Student: What surface of the target, a cupin domain-containing protein, does this minibinder cover?
Target: MRIYTGDDGQSHFEDLDAPKEPVQRIATKPGEDLVFRTSVENSFSDWHNPSRRQYLFVIDGQMEVSVNDGASRLFRPGDVLLAEDMTGQGHVTKSVGGAYTSVSMGLPD
Starting binder: SEPEELEEIIEDLRQMVRILAKRRHSFSPFILGFLLDLIEEEIDWLEEEIDRLPRRYRRRLKRELRRLRRRYRRLRRRFEREVAEAQ

Computed backbone of the complex, before any changes:
């Protein structure tokens, strides 16, 4: 699943059905680009943009991402988000059914 | 890097390995393999960073890193075995 900023300044979801070559070819800097996070229970992150273009891997718990047009997606362990909505209104993130744990990996511009 | 930062990274990786072992069947082999490769790169980097610390900090951190690497290798072998059996 990808999230990106459209011409309307809003975030949109896009399904990624093709193989994830960028994931395998991305050069990372150990100790800098990989971020492990566990949310607080019932976390809510109001409208925001990602701090960087990144892949986010949910490894425990559940994370919901919502955009302005009412669309939302639930991410479970094993699900991947490519976050690229660097401009515009961004998205809302919240935990569902308790805390979630994620691993994020920054992407080069 | 500061010794405290390296210790925090080691603990994060320990939790990541533990969670991936518990949830390994929720991941495609492609995604799990990729995450395991990232963990290995971080472990190798940690070993180099610990060797650059003043000697008084090395012994404890090396011991913690060896424990992490052992748990990582156990998970990696199980993953590879399961991939081979699925083929």

Tutor: Its first two helices and their connecting loop cover a largely hydrophobic face of strands, including the target's L34, F36, F57, I59, V103 and M105, bordered by D60, loops and a short helix. All structures and binding effects here are model predictions, and experiments might differ.

Student: Is the D12Y+L35V variant a poorer binder than the starting design?

Tutor: Yes, it is predicted to be far poorer. Originally, binder D12 lies against target F36, and binder L35 against target F57. The variant cannot be placed reliably, so its contacts are unknown.

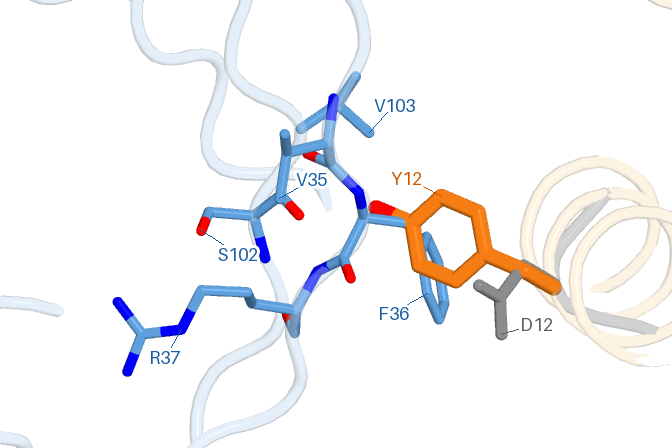
D12Y overlaid on the earlier pose near target F36 and R37, with the old side chain gray, the new one orange and target residues blue. Dashes in these pictures mark polar contacts in a single prediction; the text counts only contacts that most of the models share.

Student: What would you expect F27I+W45Y to do to binding?

Tutor: Probably weaken it greatly. In the binder's loop, I27 trades target I59 for P77 while keeping G78, and binder S26 loses P77. Binder Y45 meets target P30 and G31 as tryptophan does. Either smaller side chain might bury less surface.

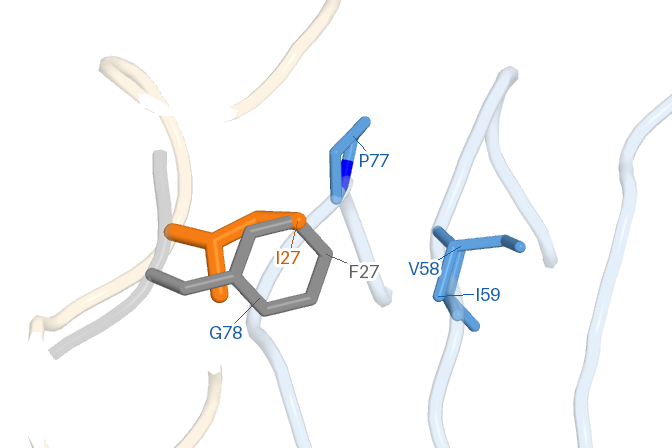
F27I beside target I59, P77 and G78.

Student: Could F34N+E42Q weaken the interaction?

Tutor: Yes, it likely does. Binder F34 nestles among target V23, F57 and M105, whereas the small, polar asparagine only grazes P22 and V23. Binder Q42 also loses glutamate's hydrogen bond to the target's G31 backbone. A new salt bridge from binder E41 to target R25 apparently cannot compensate.

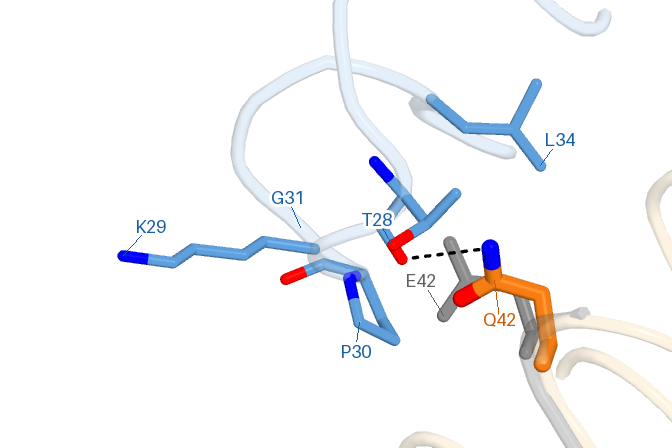
E42Q near target P30, G31 and L34.

Student: Would you expect D12S+I19T to destabilise the complex?

Tutor: Yes, it is likely destabilised. On the first helix, binder I19 spans target F36, I59, D60 and T101, but threonine reaches only I59 and D60. Binder S12 hardly meets F36, so both changes may leave that ring less covered.

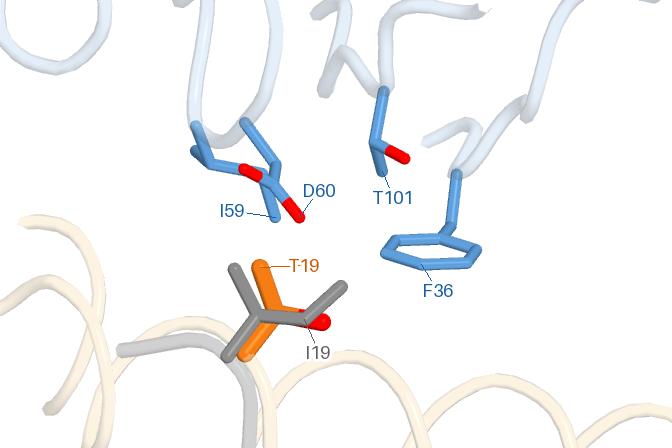
I19T with target F36, I59, D60 and T101.

Student: How would binding shift with F27T+F34E?

Tutor: It would likely weaken sharply, and no dependable pose emerges. The binder gives up rings that rest on target I59 and G78, and on V23, F57 and M105. Polar replacements, especially a charged one, plausibly suit that greasy surface poorly.

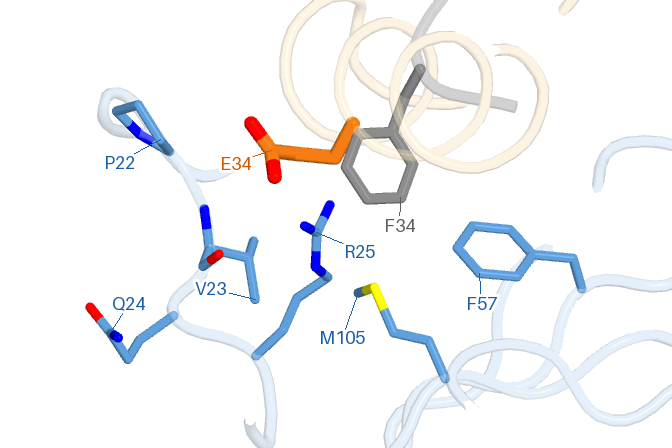
F34E near target V23, F57 and M105.

Student: Is L35Q+E42Q a poorer binder than the incumbent, still our starting design?

Tutor: Yes, far poorer in the prediction, with its placement uncertain. A polar amide replaces the binder leucine against target F57, and the glutamate bonded to target G31 is gone. Either could contribute.

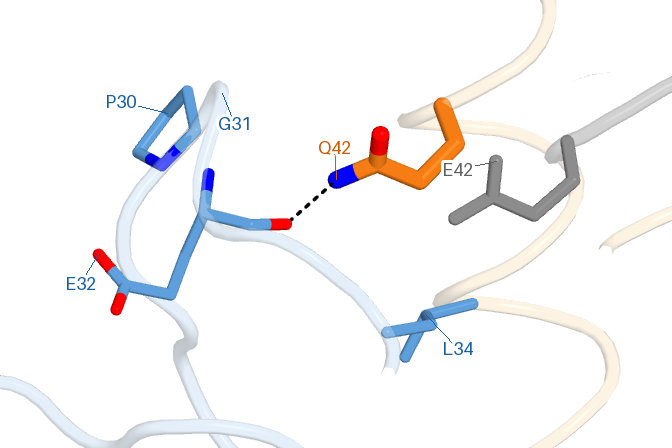
E42Q beside target P30, G31 and L34.

Student: What should Q15Y+I19T do to binding?

Tutor: Probably weaken it. Binder Y15 keeps glutamine's contact with target F36 and adds T101, but binder T19 again lets go of both. The added ring seemingly cannot stand in for isoleucine's packing.

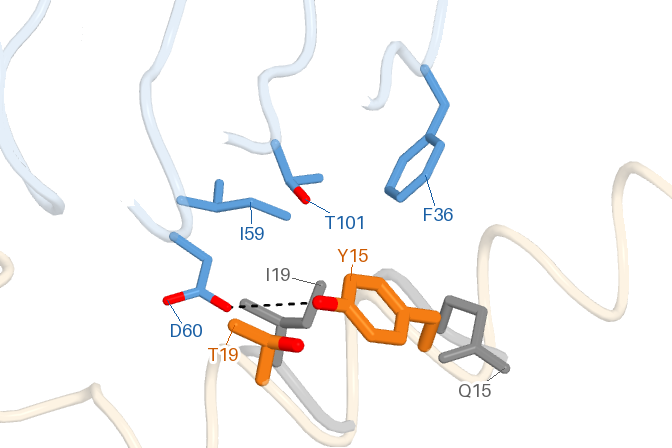
Q15Y and I19T with target F36, I59, D60 and T101.

Student: Could I19T+R23Y weaken the interaction?

Tutor: Yes, likely by a lot. Binder T19 has the same reduced reach, and binder R23 surrenders its salt bridge to target D60. Tyrosine hydrogen-bonds to D60 and touches P77, but lacks the complementary charge, which may deepen the loss. Binder F34 also slips off target V23.

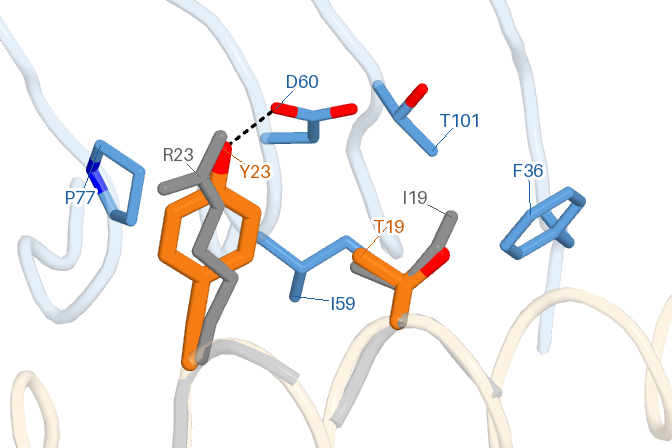
I19T and R23Y near target I59, D60 and P77.

Student: Would F27M+E48R destabilise the complex?

Tutor: No, it is likely stabilised, and this design becomes the incumbent. Binder M27 moves from target I59 to P77, keeping G78. Binder F30, I31 and F34 gain target A18, G78 and P19, respectively. Flexible methionine may let the second helix settle, but I27 touches the same residues in a losing design, so its contacts alone are no explanation. Position 48 has no lasting target contact either way, though its charge reversal could matter.

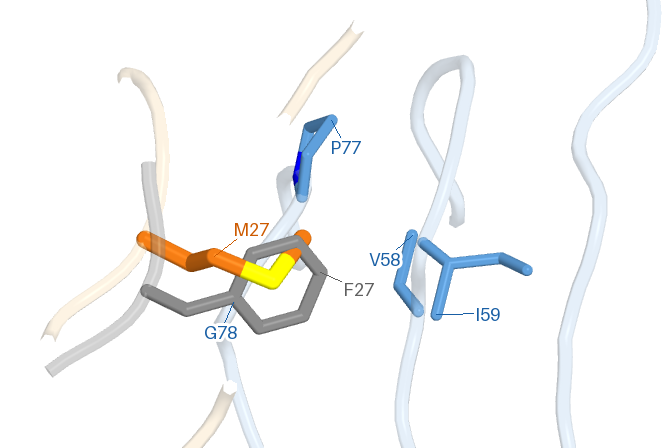
F27M beside target I59, P77 and G78.

Student: How would binding shift if that incumbent took on E42Y+W45Y?

Tutor: It would likely weaken. Binder Y42 still lies against target P30 and L34 but loses the hydrogen bond to G31, while binder Y45 keeps only P30. The hold on this target loop appears looser, and the recent gains at target G78 and P19 disappear.

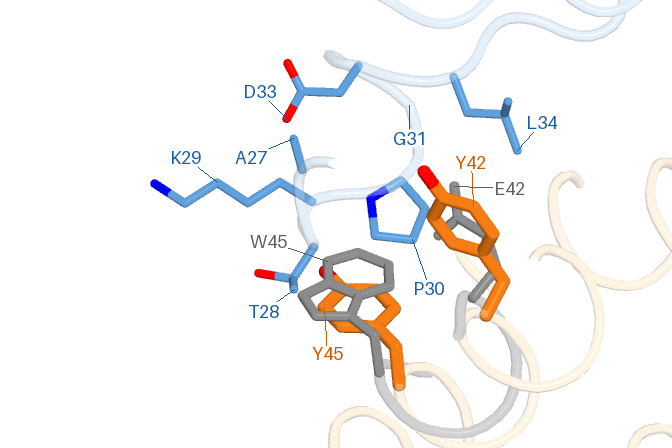
E42Y and W45Y near target P30, G31 and L34.

Student: Is F34H+L35F a poorer binder than the incumbent?

Tutor: Yes, it is predicted to be much poorer and has no trustworthy pose. Binder F34 and L35 both lean on target F57. Histidine may be too polar there, or the new phenylalanine too bulky.

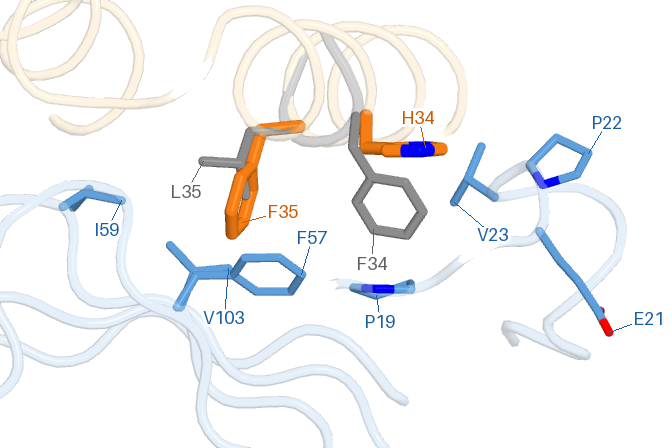
F34H and L35F overlaid on the earlier pose near target V23, F57 and I59.

Student: What would you expect from D12I+I31W?

Tutor: Probably much weaker binding. Binder I12 keeps target F36. Binder W31 keeps target V80, leaves G78 and reaches P19, Y55 and F57, while binder E41 and E42 gain salt bridges to target R25. However, binder M27 loses target P77, and binder F34 loses P19 and I26. The large ring may displace its neighbours from better packing.

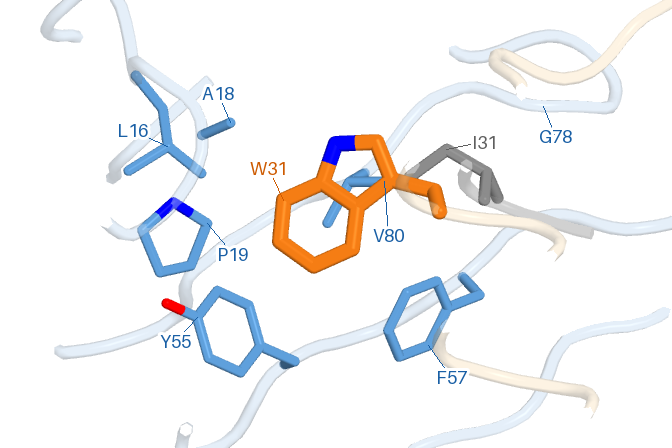
I31W among target P19, Y55, F57 and V80.

Student: Could I31V+E41R weaken the interaction?

Tutor: Unlikely; it should strengthen it greatly, making this the new incumbent. Binder E41 hydrogen-bonds to target Q24, whereas R41 bonds to T28 and the backbones of V23 and I26, and lies along V23 and P30. Arginine's long arm and multiple hydrogen-bond donors plausibly suit this loop. The smaller binder V31 swaps target V80 for F57, keeping G78. The changes arrive together, so neither gets sole credit.

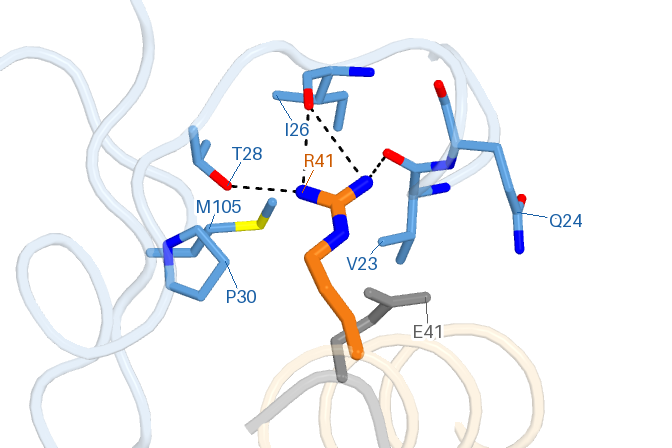
E41R with target V23, I26, T28 and P30.

Student: Would R41L+E42Q destabilise that complex?

Tutor: Yes, it is likely destabilised. Binder L41 touches target V23 and Q24, but its side chain cannot hydrogen-bond. Binder Q42 retains glutamate's contacts this time, including the bond to target G31, so losing arginine seems the likelier cause.

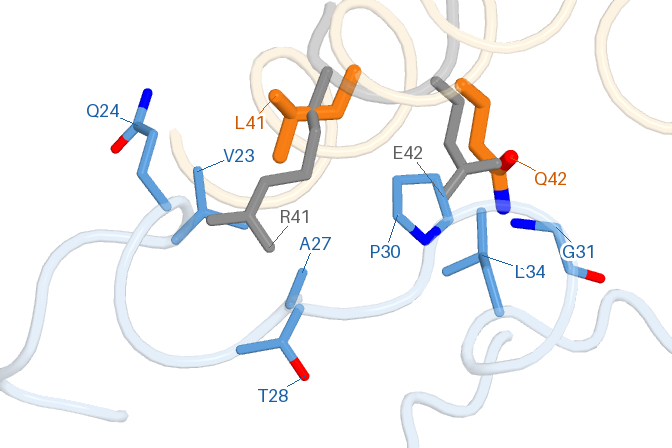
R41L and E42Q near target V23, T28, P30 and G31.

Student: How would binding shift with V31I+R41Q?

Tutor: It would likely weaken. Binder I31 adds target V80, but binder Q41 merely touches target V23, without arginine's hydrogen bonds. Polarity alone seems insufficient there; reach or charge may matter too.

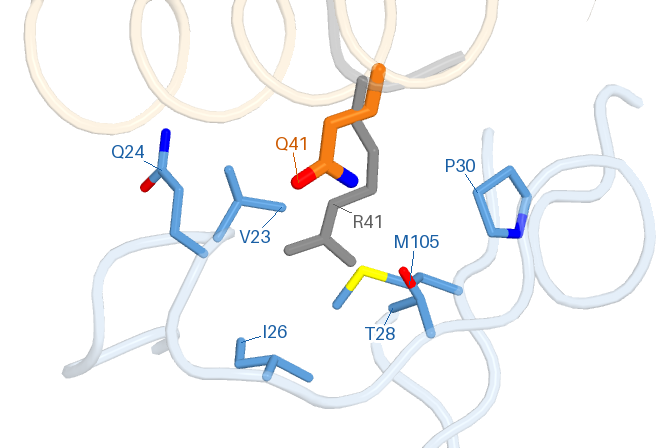
R41Q with target V23, I26 and T28.

Student: Is M16F+F30V a poorer binder than the incumbent?

Tutor: No, it is predicted to be about equivalent, so the incumbent stays. Binder F16 keeps methionine's contacts with target F36 and V103 and adds I59. Binder V30 rests on target A18, which F30 only brushes. Both sites may tolerate different hydrophobic shapes, unless the effects cancel.

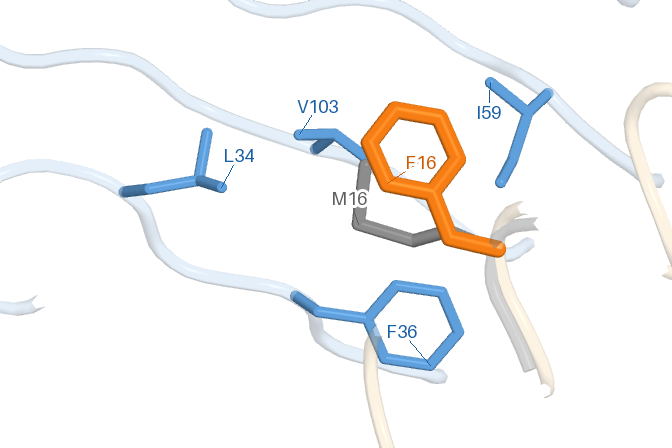
M16F among target F36, I59 and V103.

Student: What should D12E+L35F do to binding?

Tutor: Probably weaken it severely, with no reliable pose to inspect. Glutamate only lengthens the binder's acid beside target F36, so I suspect that the ring replacing binder L35 fits poorly against target F57.

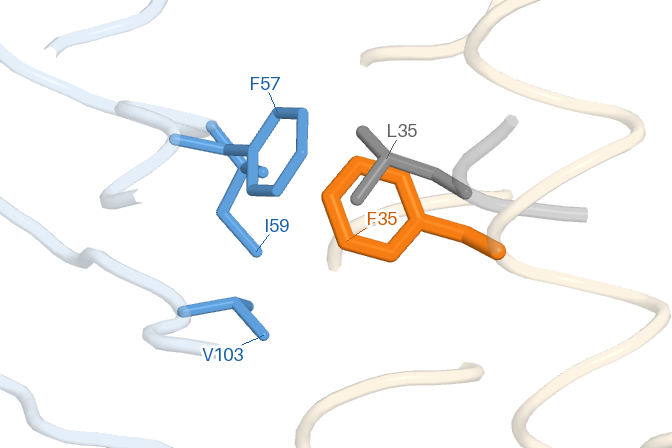
L35F near target F57, I59 and V103.

Student: Which design is best overall?

Tutor: The one carrying F27M+I31V+E41R+E48R, predicted to bind far better than the start, with a confidently modelled interface.
Final binder: SEPEELEEIIEDLRQMVRILAKRRHSMSPFVLGFLLDLIEREIDWLEREIDRLPRRYRRRLKRELRRLRRRYRRLRRRFEREVAEAQ

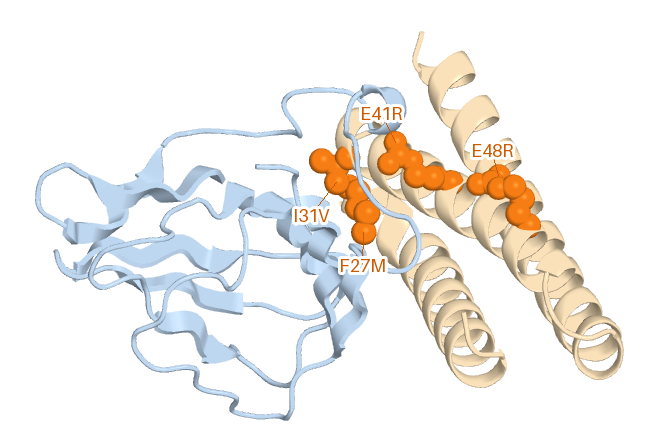
The final complex, with the target pale blue, the binder pale orange and side chains that differ from the start as orange spheres.

Student: What does this target want from a binder?

Tutor: The predictions favor a hydrophobic centre with well-placed polar edges, though paired changes make each position's role an inference. In the centre, they favor binder F34 and L35 against target F57, I19 across target F36 and I59, a compact V31, and a flexible M27 by target P77. Binder positions 16 and 30 seem to accept other hydrophobic residues.

At the edges, they favor binder R23 pairing with target D60, R41 bonding to the target's backbone and T28, and E42 and W45 holding target P30 and G31.

They argue against polar residues at binder positions 19 and 34, tryptophan at 31, and leucine or glutamine at 41. Above all, they favor keeping binder L35, since every design replacing it, whether with something smaller, larger or polar, loses a reliable pose.